The site on this tail assembly chaperone poses a problem of mixed chemistry. Its helices set acidic and basic side chains among hydrophobic ones, and a neighbouring loop adds leucines, an isoleucine and exposed backbone. A binder has to cover the nonpolar surface without leaving polar groups unpartnered.

Target: MSDPKDHIEIKQDGETREIFMSFGLLNEITTMMGEPATAASVYFAPELRERVLLAALHQRSKTGKIQELLASLDDVDISISDMEELLAWEVDHAIGFFARSMERVVKTKGALEDLTRGASSLIGSQGSASKKQSSGR

Starting nanobody: EVQLLESGGGLVQPGGSLRLSCAASGRKLLLYDVAWFRQAPGKERELVSEIIGYDNTNYADSVKGRFTISRDNSKNTLYLQMNSLKPEDTAVYYCNAKLPFSDKDYNYWGQGTLVTVSS

Predicted starting complex, target first:
């Protein structure tokens, strides 16, 4: 599965606009979608779809900081085809982020299990069982 | 610009319920992360509940299971349903709407509504 491009080109109000997948934009859309299972639901949930599109259409700095808010899709002239491509591009980026995040979690668990296994074979005589515990809460 | 107006506060006995409303005007609440905060006398304002993004809700531990945040986008209104109220819930409750990660002041507050829980 190829990674989506880091930018997309649309026509907005008769002019070409290039939109980049900044950290701010990615963080916002992944927060809205929450997890991979719900990312595709954006296509069928009108209010979520509107907010995801608006997120990309705000004016943003290079890091994705919102500089100028777009309050409504009615305030811009963008073709249905470009809106659909923009939405798909955002969804693809969010899914890519979730997949990479899951892969890193699996790797971290594997490394931790290896360290724990090594420590267990060493520690059999010592326990610090007080507890944990650490647990004031 | 968005203007926020809270209502629904009042005096209630322990174990009672109240529903707070925050009517928004100017812009759609859907654009914003929204929250309820509260401030008890002599204390710092604290987060009670929030909706981040579309439907990601969070609650302070002290209210989890008793309070429910919701947003009705058709009425442009944020709600806080408060059940099983306790004296420690006594505070002024504030509605908040903000855009995270912006260099403009897209952070708006209502005037607050007083909730008093007393026997």
């Amino acid at each position: 599965m190829s990674d989506p491009k880091d930018h997309i080109e649309i026509k907005q109000d008769g002019e070409t606009r290039e939109i980049f997948m900044s950290f701010g934009l990615l963080n916002e859309i992944t927060t809205m979608m929450g997890e991979p299972a719900t990312a595709a639901s954006v296509y069928f949930a009108p209010e979520l779809r509107e907010r995801v599109l608006l997120a990309a259409l705000h004016q943003r700095s290079k890091t994705g900081k919102i500089q100028e808010l777009l309050a409504s899709l009615d305030d811009v002239d963008i073709s249905i085809s470009d809106m659909e491509e923009l939405l798909a591009w955002e969804v693809d980026h969010a899914i890519g982020f979730f997949a990479r995040s899951m892969e890193r979690v699996v790797k971290t668990k594997g490394a931790l299990e290896d360290l724990t296994r090594g420590a267990s074979s060493l520690i059999g005589s010592q326990g610090s069982a007080s507890k944990k515990q650490s647990s004031g809460r | 610009e968005v203007q926020l107006l809270e209502s629904g506060g009042g005096l209630v006995q322990p174990g009672g319920s109240l529903r707070l409303s925050c009517a928004a005007s100017g812009r759609k609440l859907l654009l914003y992360d929204v929250a309820w905060f509260r401030q008890a006398p002599g204390k710092e304002r604290e987060l009670v509940s929030e909706i981040i993004g579309y439907d990601n809700t969070n609650y302070a531990d002290s209210v989890k299971g008793r309070f429910t945040i919701s947003r009705d986008n058709s009425k442009n209104t944020l709600y806080l349903q408060m059940n099983s109220l306790k004296p420690e819930d006594t505070a002024v409750y504030y509605c908040n709407a903000k855009l995270p990660f912006s260099d403009k002041d897209y952070n708006y507050w209502g005037q607050g509504t007083l909730v008093t829980v007393s026997s």

All structures and binding outcomes here are computational estimates, and none has been measured. Numbering runs sequentially along each chain, without an antibody scheme. Each trial modifies the baseline, the best design so far.

## Trial 1

The changes are L30->Q, L31->F, Y54->L and P100->R. The binder's L30 lies against target E47 and R51, L31 against target A71, and Y54 against target E47 and L48. P100 has no steady contact.

Predicted binding falls far behind that of the baseline. No reliable pose emerges. Reshaping several contacts across CDR1 and CDR2 may be too disruptive.

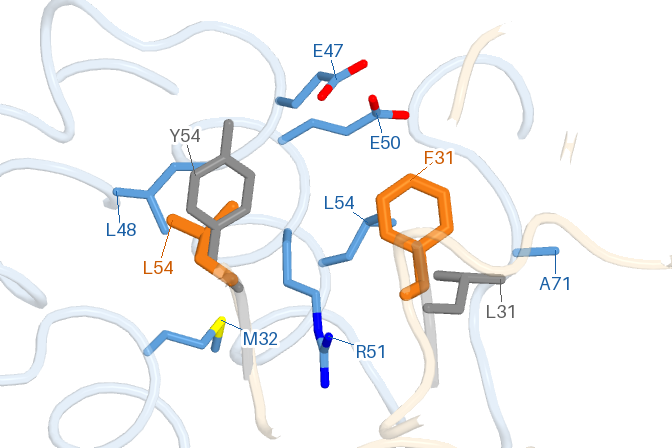
L31->F and Y54->L laid onto the baseline pose near target E47, L48 and A71, with old side chains gray, new ones orange and target residues blue. Here and below, any dashes link polar atoms that lie close in one sampled model; some don't hold up in repeat predictions, and the text doesn't count them.

## Trial 2

In CDR3, K98->E reverses a charge with no steady target partner. Y106->L replaces a ring that touches target L69 and hydrogen-bonds to its backbone.

With these changes in the binder, predicted affinity drops sharply. The pose is uncertain, so the cost could come from losing the ring or from the new charge unsettling the loop.

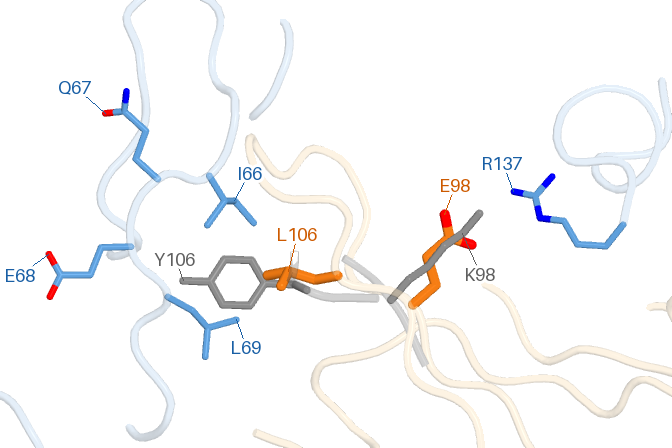
Y106->L and K98->E, with target I66, Q67 and L69.

## Trial 3

This trial combines K28->S, L30->R, I52->L and F101->Y. Binder K28 forms a salt bridge with target E50, L30 meets target R51, and I52 grazes target T31. F101 rests against target F23, G24 and T63 to K65.

The modelled hold on the target is much looser, with no dependable pose. Serine cannot keep the salt bridge, and R30 may repel target R51.

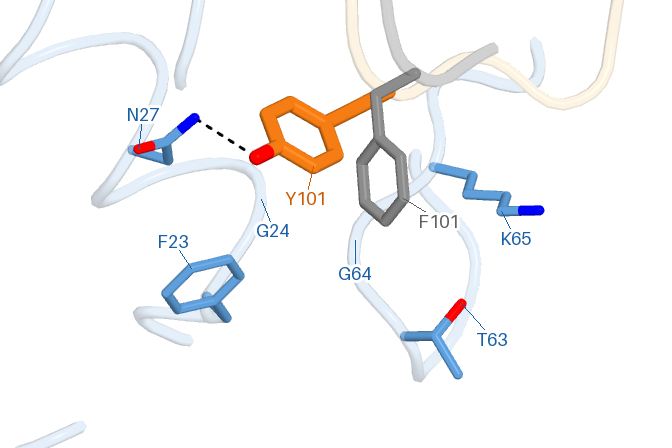
F101->Y, with target F23, G24 and K65.

## Trial 4

The changes are D33->G, G53->E, Y54->F and D103->L. Binder D33 and the G53 backbone both engage target R51, and Y54 meets target E47 and L48. D103 pairs backbones with target I66.

Predicted binding trails the baseline badly, and the binder cannot be placed reliably. Replacing a contact glycine with a larger, charged residue may crowd CDR2, though any of the changes could contribute.

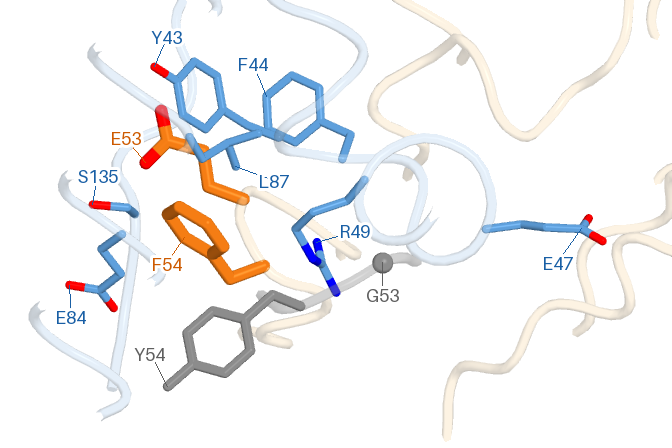
Y54->F and G53->E, with target Y43, F44 and E47.

## Trial 5

Y54->N shortens the side chain lying against target E47 and L48. S102->E puts a charge at the binder's contact with target I66.

When both enter the binder, computed affinity falls steeply. No pose is trustworthy, but both changes plausibly suit their hydrophobic neighbours poorly.

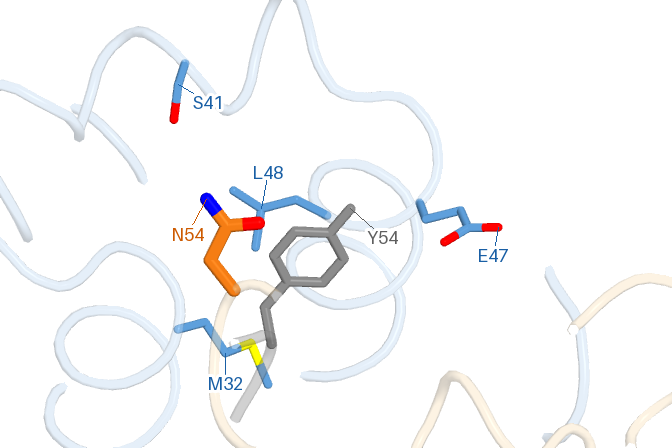
Y54->N, with target M32, E47 and L48.

## Trial 6

G53->L adds bulk where the binder's backbone hydrogen-bonds to target R51. F101->L removes the ring beside target F23, G24 and K65.

The predicted grip is far looser, and the pose is unresolved. Crowding at position 53 would fit trial 4 too, but the effect of L101 cannot be separated.

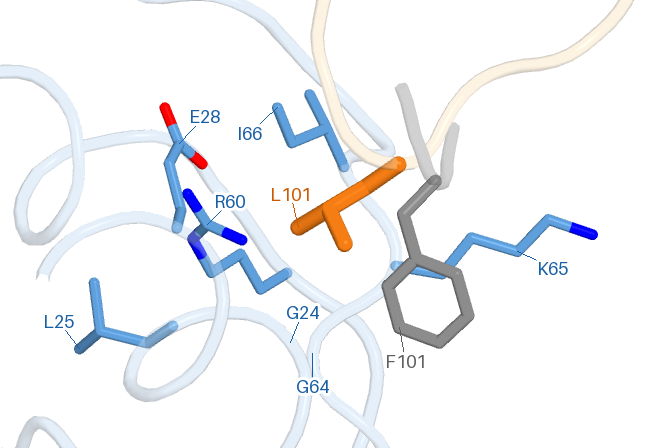
F101->L laid onto the baseline pose, with target G24, K65 and I66.

## Trial 7

The changes are L31->T, Y32->F, Y54->D and Y106->F. Binder L31 touches target A71, the Y32 backbone bonds to target R51, Y54 meets target E47 and L48, and Y106 engages target L69.

Modelled binding falls well short of the baseline, without a credible pose. An aspartate facing target E47 is a plausible cause, since like charges repel.

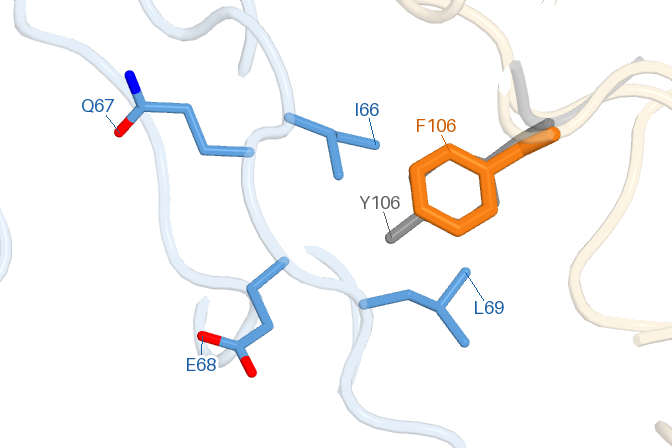
Y106->F laid onto the baseline pose, with target I66, Q67 and L69.

## Trial 8

K28->R alters the binder's salt-bridge partner for target E50. F101->E replaces the ring beside target F23, G24 and K65 with an acid.

With this pair in place, predicted affinity rises. R28 keeps the bridge and adds a hydrogen bond to the backbone of target A71. E101 forms a salt bridge with target K65 and retains the position's backbone pairing with target I66. Binder P100 now touches target E28, while D103 leaves target Q67. The added polar partnerships probably explain the gain, and both changes enter the baseline.

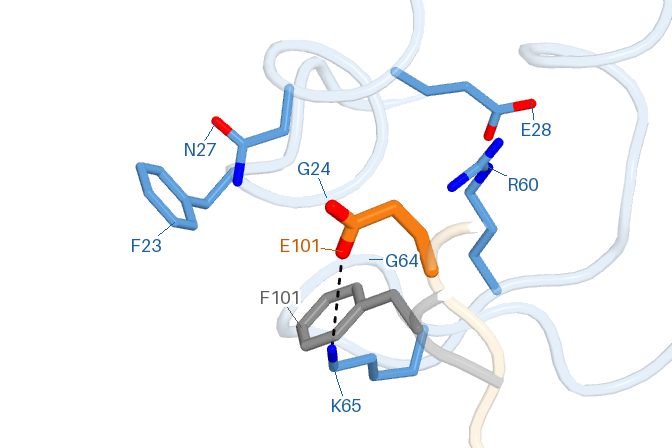
F101->E, with target G24, N27 and K65.

## Trial 9

This trial makes D33->Y, I52->S, E101->T and K104->R. Binder D33 and E101 form salt bridges with target R51 and K65, respectively. I52 touches target T31, and K104 only brushes target I66 and Q67.

The computed hold is much looser, and no pose is convincing. Removing both acids while shrinking position 52 may sacrifice too much.

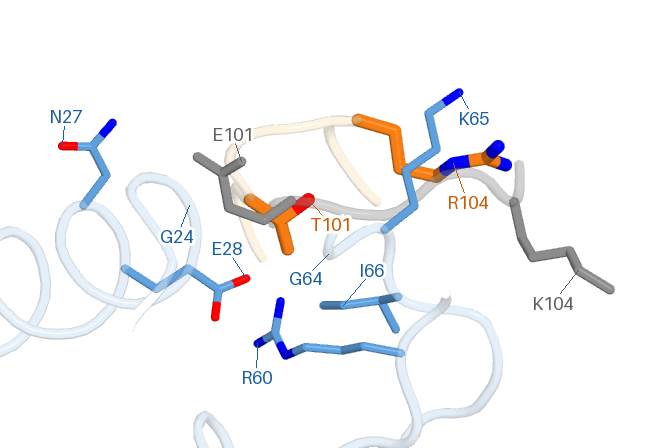
E101->T and K104->R, with target G24, K65 and I66.

## Trial 10

L30->I moves the branch point of a side chain lying against target E47, E50 and R51. Y54->L removes the ring over target E47 and L48.

Predicted binding lags far behind the baseline, with the pose in doubt. Both replacements are hydrophobic, which suggests that shape matters at one or both positions.

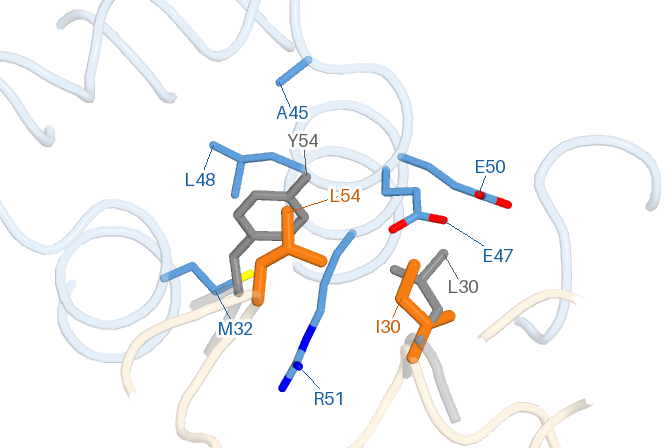
L30->I and Y54->L, with target E47, L48 and R51.

## Trial 11

The changes are L30->F, Y32->F, N96->S and Y106->F. Binder L30 meets target E47, E50 and R51, and the Y32 backbone bonds to target R51. N96 has no steady contact, and Y106 now only skims target I66 and Q67.

When these go in, expected affinity rises. F30 keeps the leucine's partners, F32 settles against target L69, and Y54 gains a hydrogen bond to target E47. S96 and F106 make no steady contact. Binder D33, G53 and position 32 lose their bonds to target R51, and I52 loses its hold on target T31.

Better nonpolar fit in CDR1 may outweigh these losses, although no change is isolated. All four carry forward, including two that were part of trial 7's poor result.

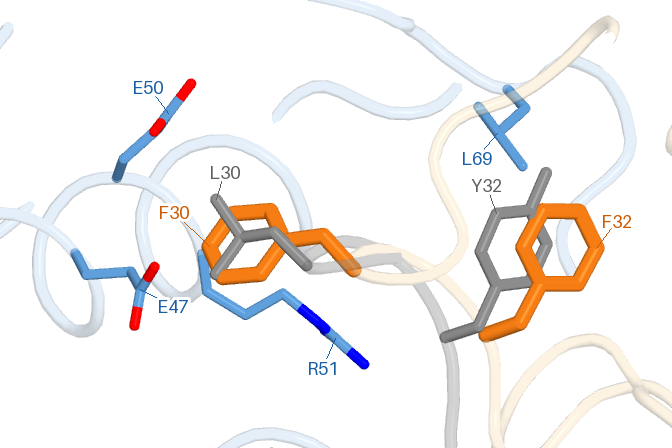
L30->F and Y32->F, with target E47, E50, R51 and L69.

## Trial 12

I52->F enlarges a CDR2 side chain that scarcely reaches target T31. S102->T adds a methyl to a residue that touches target K65 and I66 and hydrogen-bonds to the I66 backbone.

The predicted hold is tighter. F52 lies against target T31, T102 keeps the serine's contacts, and E101 regains contact with target G24. The larger side chains probably fill the interface better without sacrificing the hydrogen bond. Both join the baseline.

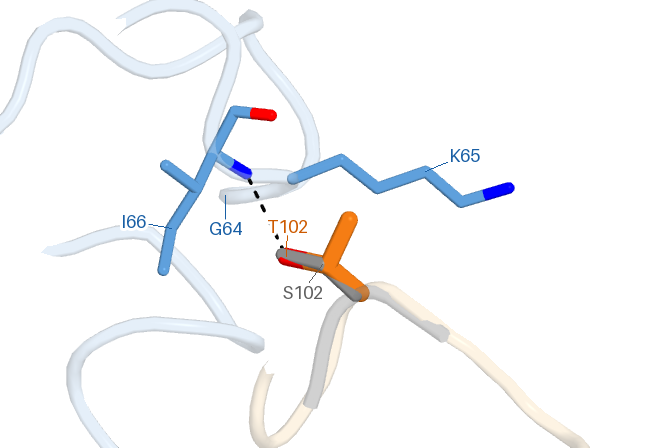
S102->T, with target G64, K65 and I66.

## Trial 13

The changes are F30->H, L31->E, P100->K and T102->N. Binder F30 covers target E47, E50 and R51, while L31 now nestles among target L54, H58 and L69. P100 touches target E28, and T102 engages target K65 and I66.

Computed binding is far below that of the baseline, and no pose is reliable. Burying the charge of E31 among leucines is a likely cost.

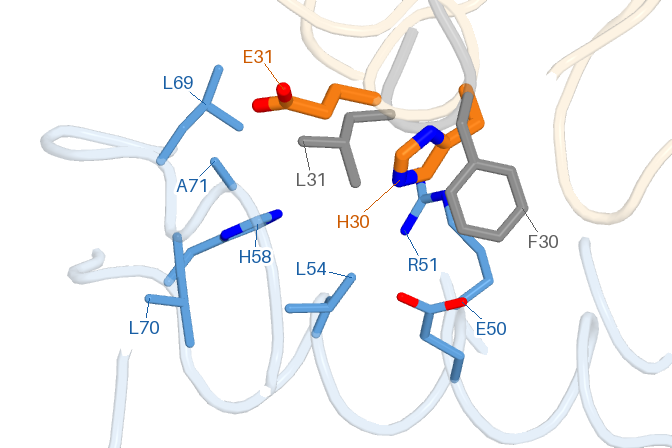
F30->H and L31->E laid onto the baseline pose, with target R51, L54, H58 and L69.

## Trial 14

R28->K, F30->L, E101->F and T102->S restore starting residues. Binder R28 bonds to target E50 and A71, and F30 covers target E47, E50 and R51. E101 now hydrogen-bonds to target N27, and T102 to target I66.

With these reversions, predicted affinity falls sharply. K28 keeps only the salt bridge, L30 retains only target R51, and F101 cannot hydrogen-bond to target N27. S102 preserves its contacts. Elsewhere, binder N73 gains contact with target E47, but the L31 and Y54 hydrogen bonds and the F32 contact vanish. The reverted residues may therefore have been helping to position their neighbours.

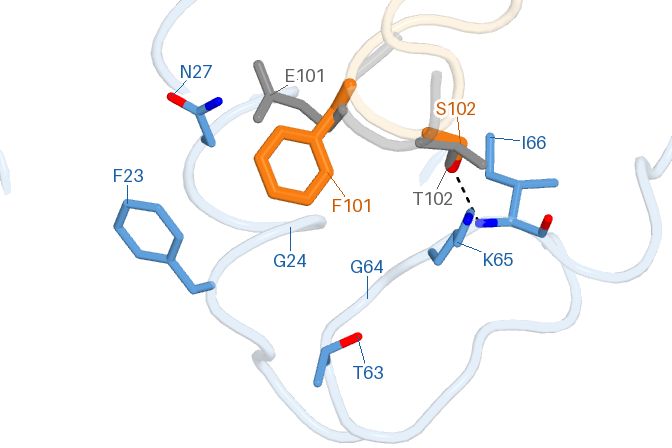
E101->F and T102->S, with target G24, N27 and I66.

## Trial 15

R27->H shortens the binder side chain lying along target L69. P100->N replaces the proline touching target E28.

The modelled grip is much looser. H27 hardly reaches target L69. N100 meets target K65 and I66, bonding to the I66 backbone, and binder D103 gains a salt bridge with target K65. However, E101 loses target G24 and N27, and N73 loses its hydrogen bond to target E47. Without proline's rigidity, CDR3 may shift toward the target loop at the helix's expense.

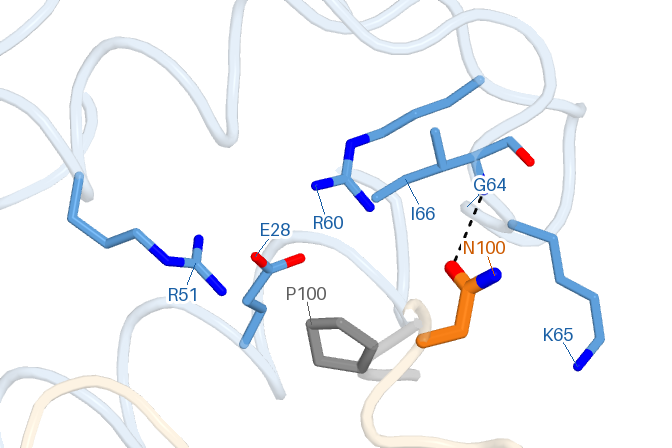
P100->N, with target E28, K65 and I66.

## What the predictions favor

The best design comes from trial 12, with a confidently modelled interface and far better predicted binding than the start. It carries K28->R, L30->F, Y32->F, I52->F, N96->S, F101->E, S102->T and Y106->F.

Final nanobody: EVQLLESGGGLVQPGGSLRLSCAASGRRLFLFDVAWFRQAPGKERELVSEIFGYDNTNYADSVKGRFTISRDNSKNTLYLQMNSLKPEDTAVYYCSAKLPETDKDFNYWGQGTLVTVSS

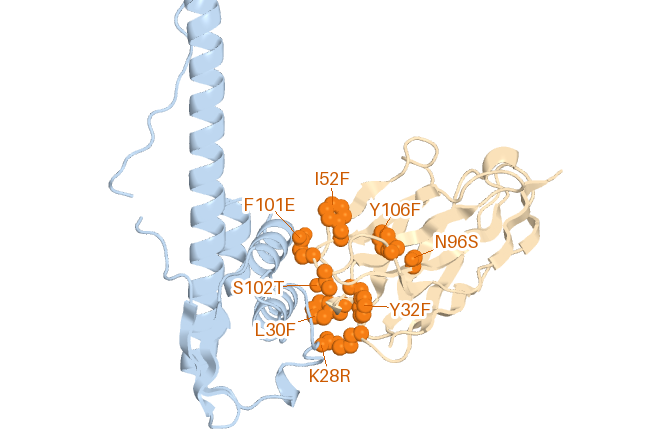
The whole final complex, with the target pale blue, the binder pale orange and side chains that differ from the start as orange spheres.

Since changes always come in groups, preferences at single positions are inferences. In CDR1, the predictions favor arginine at 28 for target E50 and A71, and phenylalanine at 30 across target E47, E50 and R51. Binder R27, L31 and F32 supply nonpolar surface around target L69.

In CDR2, they favor F52 against target T31, and Y54 to cover target M32 and L48 while bonding to target E47, as framework N73 also does. In CDR3, they favor hydrophobic L99 against target I66 and L69, rigid P100, E101 as a partner for target N27, and a small hydroxyl side chain at 102 for the target's I66 backbone.

The changes to avoid are those seen only in poorly predicted variants: replacing G53, Y54 or P100, putting polar residues at 30 or 31, and placing like charges beside target E47 or R51.